Designing a nanobody against CutA

How does a protein grip a surface where aromatic rings, charged side chains and exposed backbone lie side by side? It must cover the greasy parts while replacing the hydrogen bonds that polar groups would otherwise make with water. That is the problem facing this nanobody, whose target is the divalent-cation tolerance protein CutA from Campylobacterota.

Target sequence: MKVSDYCTITTTTDNQENVELITQTLLQKELAACVQTSSIESSYRWRGKIITSKEIRLDIKTKVSLFDEVKEAIEALHTYDVPEILMIKIDAASHNYLHWIDDETVKPHYTETVTDALLQKL

Starting nanobody: QVQLVESGGGLVQPGGSLRLSCAASGFTMSEYRQSWVRQAPGEGFEWVSSIRRDGKIYDGDSAKGRFTTSRDDAKNTLYLQMSNLQPEDTGVYYCATAHSDNPKSSVYSWGQGTQVTVSS

Computed backbone of the complex, before any changes:
């Protein structure tokens, strides 16, 4: 196993129902080993003004090979028009933690059936 | 200002079909994302499907293979074609739309819902 095969994927949302739906879907489909949440404040420009709003950040622990499947799941479930979906590869991690990610996620690119069910294989 | 009116619900036998409509006024649907959401008696809300501005459709697990979502831009109307309905599909079906151009907002308006009952 190479540490660079693992990543955290981040997304943010403004409602708890969206957090729960994304989290349940990713874990039930074994597309993530863990989804961690934190309360954040986001500042950005909208209609010529700086807006500050409360959001919830999701940090999704998974494999780089599952990014496309995770992205499609978030795009299907997210309530924003243009959600944040960023991948941050891991440079260093404890061996047992990476092994756990492997154990809790589907194998890369051999998960076509799971991906198809999530993305409409029917 | 923003209004959504669902219609087309009713009582059907198992295996039957219904076409739900959601007529919009006060905004242009094709500029925003819409979703179908349902609520069975005594249950929470369940996401059924979504359609994005560019027309891409996402179906929930309950909809795949049985329900088809579409949007008629000329009539400013969202549709849900349901087939092979089962008692588990009983509930109130809601249309929801985003109506903000804020990219970090889930500000949605919901319709009043239309009742779908699948019973023999």
């Amino acid at each position: 196993m190479k540490v660079s095969d693992y990543c955290t994927i981040t997304t943010t949302t403004d409602n708890q129902e969206n957090v729960e739906l994304i989290t349940q879907t990713l874990l039930q489909k074994e597309l993530a080993a863990c989804v961690q949440t934190s309360s954040i404040e986001s500042s950005y420009r909208w209609r010529g003004k700086i807006i500050t709003s409360k959001e919830i950040r999701l940090d999704i622990k998974t494999k780089v090979s599952l990014f496309d499947e995770v992205k499609e799941a978030i795009e299907a479930l997210h309530t924003y028009d243009v959600p944040e979906i960023l991948m941050i590869k891991i440079d260093a991690a404890s061996h047992n933690y990476l092994h756990w990610i492997d154990d809790e996620t589907v194998k890369p690119h051999y998960t076509e059936t799971v991906t198809d069910a999530l993305l409409q294989k029917l | 200002q923003v209004q959504l009116v669902e219609s087309g619900g009713g009582l059907v036998q198992p295996g039957g079909s219904l076409r739900l409509s959601c007529a919009a006024s006060g905004f242009t649907m094709s500029e925003y994302r819409q979703s179908w959401v349902r609520q069975a008696p005594g249950e929470g809300f369940e996401w059924v499907s979504s359609i994005r501005r560019d027309g891409k459709i996402y179906d929930g697990d309950s909809a795949k293979g049985r329900f088809t979502t579409s949007r008629d831009d000329a009539k400013n109307t969202l549709y849900l074609q349901m087939s092979n309905l089962q008692p588990e599909d009983t509930g109130v079906y809601y249309c929801a739309t985003a109506h903000s151009d804020n990219p970090k907002s889930s500000v949605y308006s919901w319709g009043q819902g239309t009742q779908v009952t699948v019973s023999s």

All structures and outcomes here are computed rather than measured, so real binding may differ. Residues are numbered sequentially along each chain, without an antibody numbering scheme. Substitutions are always in the nanobody, whose binding loops are CDR1, CDR2 and CDR3. Each variant is compared with the parent sequence, meaning the best design so far.

How does a variant with lysine in place of Pro103, in CDR3, compare with the starting sequence?

Result: It falls short in predicted affinity. Neither design can be placed reliably on CutA, so contacts offer no explanation.

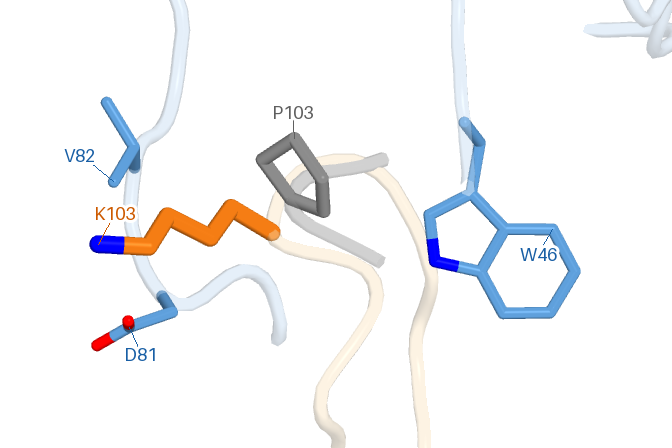
Lysine in place of Pro103, with the old side chain gray, the new one orange, and target residues Trp46, Asp81 and Val82 blue. Throughout, dashed lines are the polar contacts of just the one model drawn; the text goes by what most predictions agree on, which may be fewer bonds.

If CDR3 acquires aspartate in place of Ser106, which way does binding move?

Result: Downward, the prediction suggests. The loop gains a negative charge, but its position on the target remains uncertain.

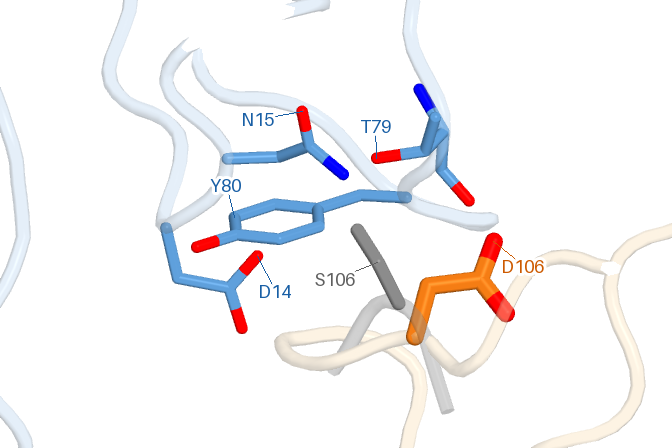
Aspartate in place of Ser106, with target Asp14, Asn15, Thr79 and Tyr80.

What is the effect of threonine in place of Arg52 in CDR2, with glycine in place of Ser100 in CDR3?

Result: The variant is expected to underperform the parent sequence. Both residues shrink, and without a dependable complex neither can be blamed.

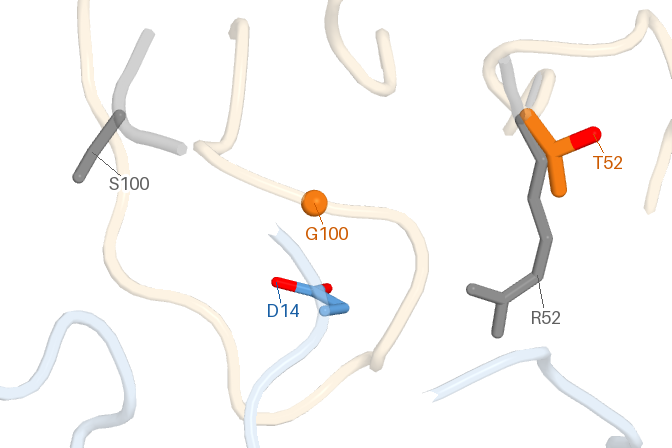
Threonine in place of Arg52 and glycine in place of Ser100, with target Asp14 and the old binder overlaid on the new pose.

What follows from lysine in place of Ser106 and glutamine in place of Tyr108, both in CDR3?

Result: Impaired predicted binding. Adding a positive charge and removing an aromatic ring leaves the binding mode unresolved.

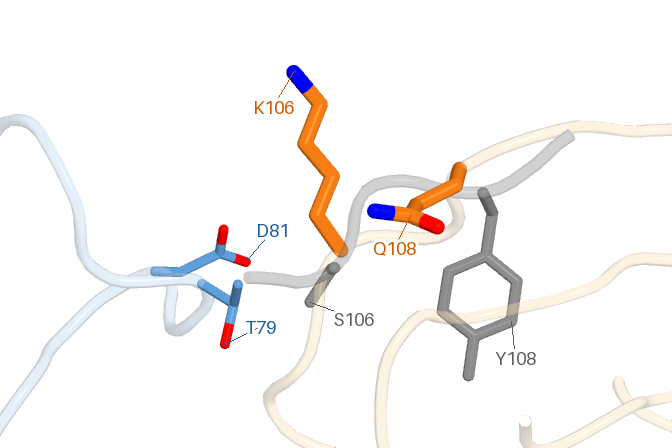
Lysine in place of Ser106 and glutamine in place of Tyr108, with target Thr79 and Asp81 and the old binder overlaid on the new pose.

How does a variant fare with threonine in place of Arg33, asparagine in place of Arg52 and tyrosine in place of Pro103?

Result: Its computed affinity trails the parent's. Altering all three loops yields no trustworthy placement, and the starting design remains the parent sequence.

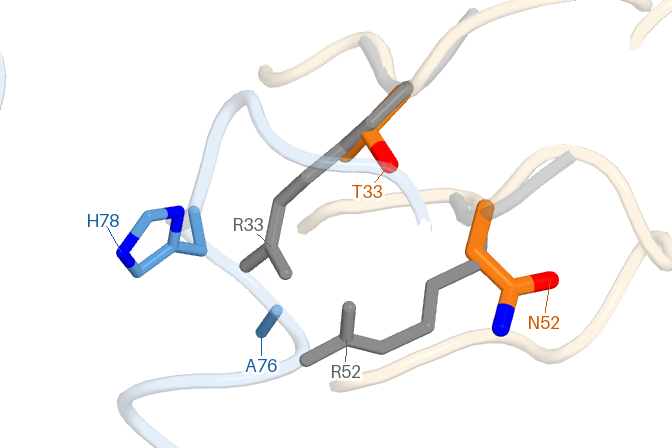
Threonine in place of Arg33 and asparagine in place of Arg52, with target Ala76 and His78.

Suppose CDR3 takes proline in place of Asn102, arginine in place of Lys104 and threonine in place of Ser105: where does binding go?

Result: Upward, by prediction, and all three are carried forward. The nanobody now has a defined position. Pro102 rests against target Tyr44, Trp46 and Ile51. Arg104 lies along target Tyr44, Glu55 and Tyr80, with its backbone hydrogen bonding to those tyrosines, and Thr105 hydrogen bonds to target Ser53. Proline plausibly stiffens the loop while offering a nonpolar ring to the aromatic patch, but the credit belongs to the set.

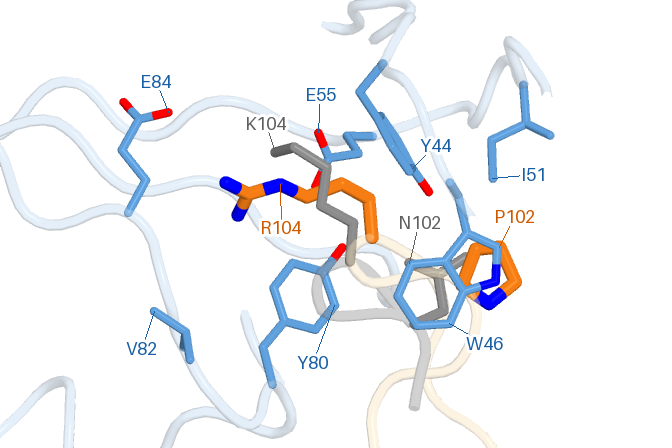
Arginine in place of Lys104 and proline in place of Asn102, with target residues including Tyr44, Trp46, Ile51, Glu55 and Tyr80.

How does glutamate in place of Asp101, in CDR3, affect the binder?

Result: The variant is predicted to outperform the parent sequence and replaces it. Aspartate only grazes target Trp46, whereas glutamate lies against that ring and forms a salt bridge with target Arg47. The charge is unchanged, so the reach of the extra methylene group probably matters. Elsewhere, binder Arg104 gains a hydrogen bond to the backbone of target Val82, while binder Tyr58 loses its packing against target Glu75.

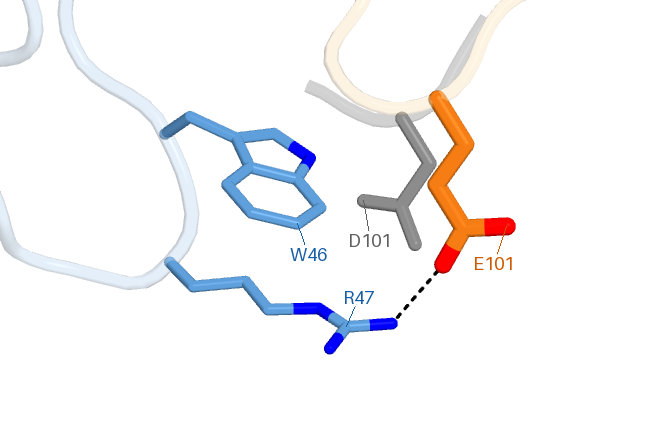
Glutamate in place of Asp101, with target Trp46 and Arg47.

What is the outcome of glycine in place of Ser30 in CDR1, with methionine in place of Tyr108 in CDR3?

Result: Improved modelled binding, and both substitutions join the parent sequence. Position 30 has no lasting target contact in either form, and Met108 leans on target Thr79 as the tyrosine does. Binder Arg33 now also packs against that threonine, and binder Tyr58 returns to target Glu75. Flexible methionine may let its neighbours settle, although an effect of the glycine cannot be excluded.

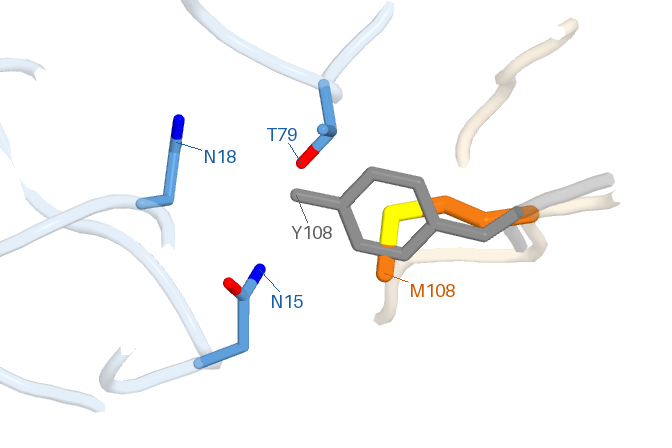
Methionine in place of Tyr108, with target Asn15, Asn18 and Thr79.

How does a variant with glycine in place of Ala98 and glutamine in place of Ser100, both in CDR3, compare?

Result: It falls far short in predicted affinity. Ala98 sits against target Thr79, which glycine, lacking the methyl group, hardly reaches. Like serine, Gln100 contacts target Tyr80 and bonds to the backbone of target Asp81, but its own backbone no longer bonds to that aspartate. Binder Arg33 also loses contacts with target Ala76, His78 and Thr79. Gains elsewhere, including a salt bridge from binder Arg104 to target Glu55, apparently cannot compensate.

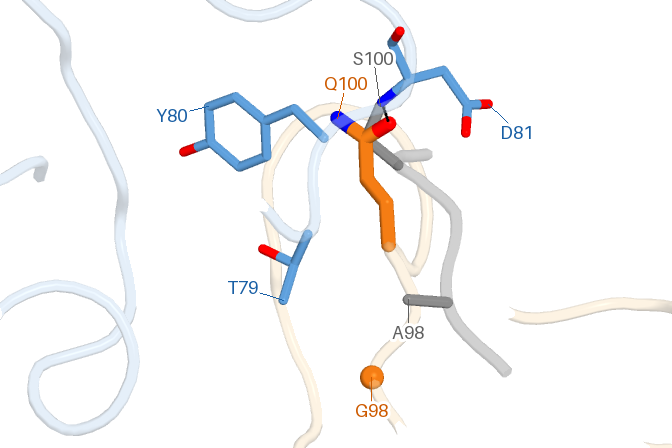
Glutamine in place of Ser100 and glycine in place of Ala98, with target Thr79, Tyr80 and Asp81.

With lysine in place of Arg53 in CDR2, plus glycine in place of Ala98 and threonine in place of Val107 in CDR3, which way does binding move?

Result: Downward, as modelled. Lys53 makes a salt bridge to target Asp81 where arginine has no steady partner, and position 107 stays unengaged. However, Gly98 loses target Thr79, and binder Arg33 gives up hydrogen bonds to the backbone of target Glu75 and Ala76. A new charge pair does not guarantee a better interface.

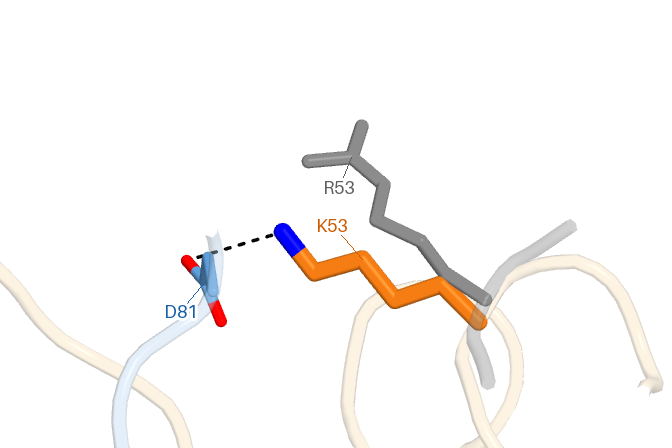
Lysine in place of Arg53, with target Asp81.

What effect does serine in place of Gln34, in CDR1, have alongside glycine in place of Ala98?

Result: The variant is expected to underperform the parent sequence. Neither residue at position 34 holds the target, and Gly98 only brushes target Thr79. The nanobody shifts, bringing its framework residues Phe45 and Trp47 to target Gln28 and Thr25, while its Arg33 stops packing against target His78 and Thr79. The alanine methyl may help keep that arginine seated.

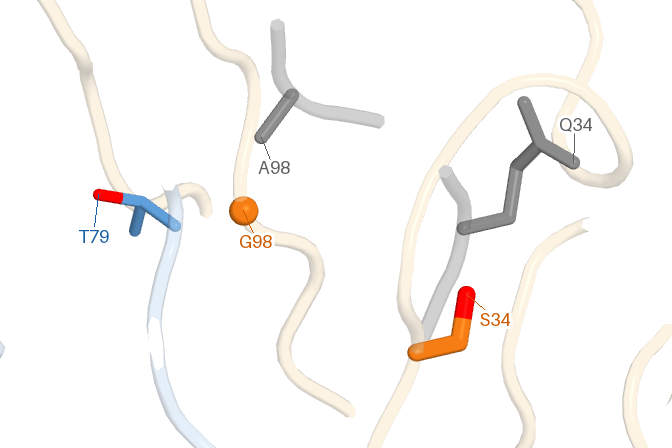
Glycine in place of Ala98 and serine in place of Gln34, with target Thr79.

What comes of combining alanine in place of Arg33, glycine in place of Ala98 and glutamine in place of Ser100?

Result: Severely impaired predicted binding, with no reliable placement left. In the parent sequence, Arg33 reaches from CDR1 to hydrogen bond with the backbone of target Glu75, Ala76 and His78, at the end of a helix. Arginine suits the carbonyl oxygens exposed at such a site, and alanine's side chain cannot donate to them. That loss probably contributes, though the other substitutions prevent a clean attribution.

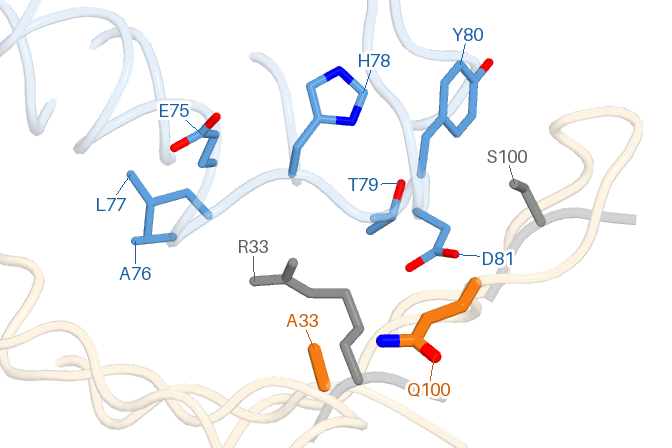
Alanine in place of Arg33 and glutamine in place of Ser100, with the target stretch from Glu75 to Asp81.

How does glutamine in place of Ser100, on its own, compare with the parent sequence?

Result: It falls far below in computed affinity. Serine fits against target Tyr80 and hydrogen bonds with target Asp81, whereas glutamine here keeps no stable contact. The nanobody moves, breaking the salt bridges from its Arg52 and Lys56 to target Glu75 and Glu72, and its Glu101 no longer packs against target Trp46. This substitution alone does the damage, probably because glutamine is too long for the parent's arrangement.

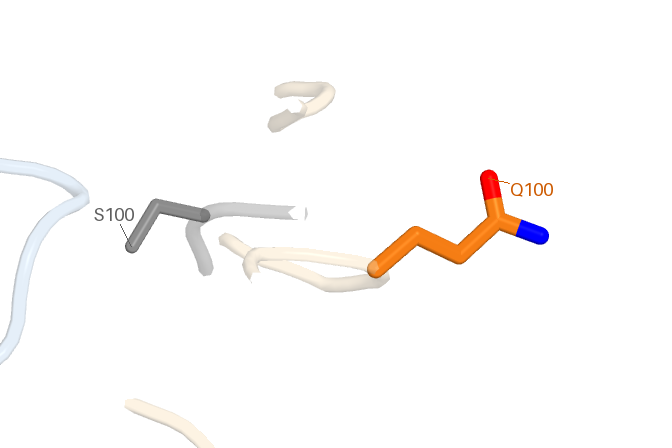
Glutamine in place of Ser100, with the old binder overlaid on the new pose and no target residue near enough to draw.

If CDR3 takes leucine in place of His99 and aspartate in place of Pro102, where does binding go?

Result: Sharply downward, by prediction. Leucine loses histidine's faint contact with target Thr79 and Asp81. Asp102 still meets target Tyr44 and Trp46, even hydrogen bonding to the tyrosine, but loses target Ile51. Binder Ser100 loosens its hold on target Tyr80 and Asp81, and binder Arg52 loses its salt bridge. A charge may be costly against this nonpolar patch, though leucine could share the blame.

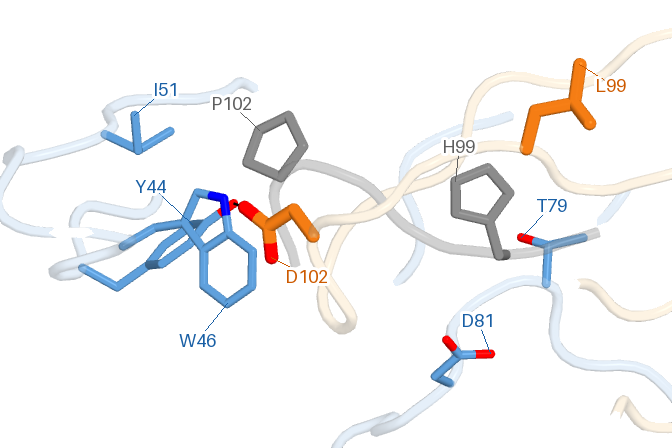
Aspartate in place of Pro102 and leucine in place of His99, with target Tyr44, Trp46, Ile51, Thr79 and Asp81.

How does threonine in place of Val107 alone affect the binder?

Result: It is predicted to underperform the parent sequence. Valine has no persistent target contact, and the similarly shaped but polar threonine merely skims target Asn15. Binder Ser50 gains packing against target Ala76, but binder Arg33 loses its packing against target His78 and Thr79, and binder Arg52 its salt bridge to target Glu75. The effect seems indirect, perhaps acting through the shape of CDR3.

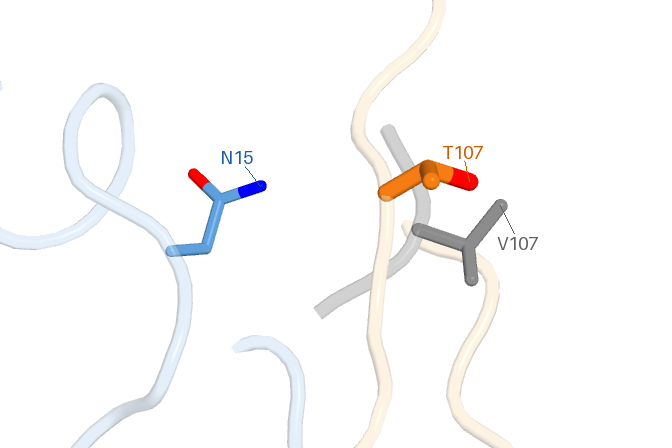
Threonine in place of Val107, with target Asn15 and the old binder overlaid on the new pose.

What is the outcome of serine in place of Gln34, glycine in place of Ala98 and glutamine in place of Ser100 together?

Result: Impaired modelled binding. In a shifted complex, Gly98 scarcely reaches target Thr79. Gln100 keeps contact with target Tyr80 and Asp81, but its backbone now bonds to that of target Thr79 instead of to the aspartate. Framework contacts appear while binder Arg52 and Lys56 lose their salt bridges. The contacts do not clearly explain why the penalty is smaller than in the other Gln100 variants.

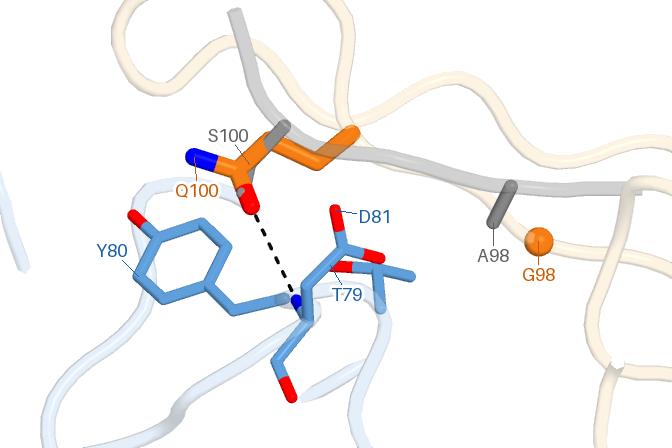
Glutamine in place of Ser100 and glycine in place of Ala98, with target Thr79, Tyr80 and Asp81.

The best design overall carries Gly30, Glu101, Pro102, Arg104, Thr105 and Met108. It is predicted to bind far better than the starting nanobody, with moderate confidence in its interface.

Final sequence: QVQLVESGGGLVQPGGSLRLSCAASGFTMGEYRQSWVRQAPGEGFEWVSSIRRDGKIYDGDSAKGRFTTSRDDAKNTLYLQMSNLQPEDTGVYYCATAHSEPPRTSVMSWGQGTQVTVSS

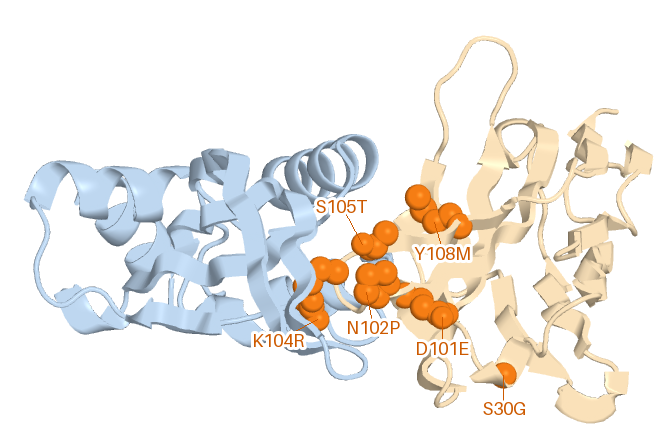
The final complex, with the target pale blue, the binder pale orange and side chains that differ from the start as orange spheres.

What does CutA want from a binder? The predictions favor a CDR3 that covers target Tyr44 and Trp46 with compact nonpolar rings, here Pro102 and Pro103. Beside them, they favor a glutamate at 101 long enough to reach target Arg47, and an arginine at 104 lying along the target's tyrosines. Small polar residues suit the target's loops, with Ser100 bonding to target Asp81 and Ser106 to target Asp14 and Thr79. The binder's nonpolar Ala98 and Met108 rest on that same threonine.

Along the target helix, the favored design bonds to exposed backbone through Arg33 and pairs Arg52 and Lys56 with target Glu75 and Glu72. Its aromatic Trp47 and Tyr58 cover the surface around target Ala76, and its Asp61 pairs with target Lys29.

The predictions argue most directly against glutamine at binder position 100 and threonine at 107. Glycine at 98, alanine at 33 and aspartate at 102 also look unfavorable, though they appear only in combinations. Throughout, the predictions tend to favor keeping the contacts of binder Arg33, Arg52 and Ser100 over trading them for new ones.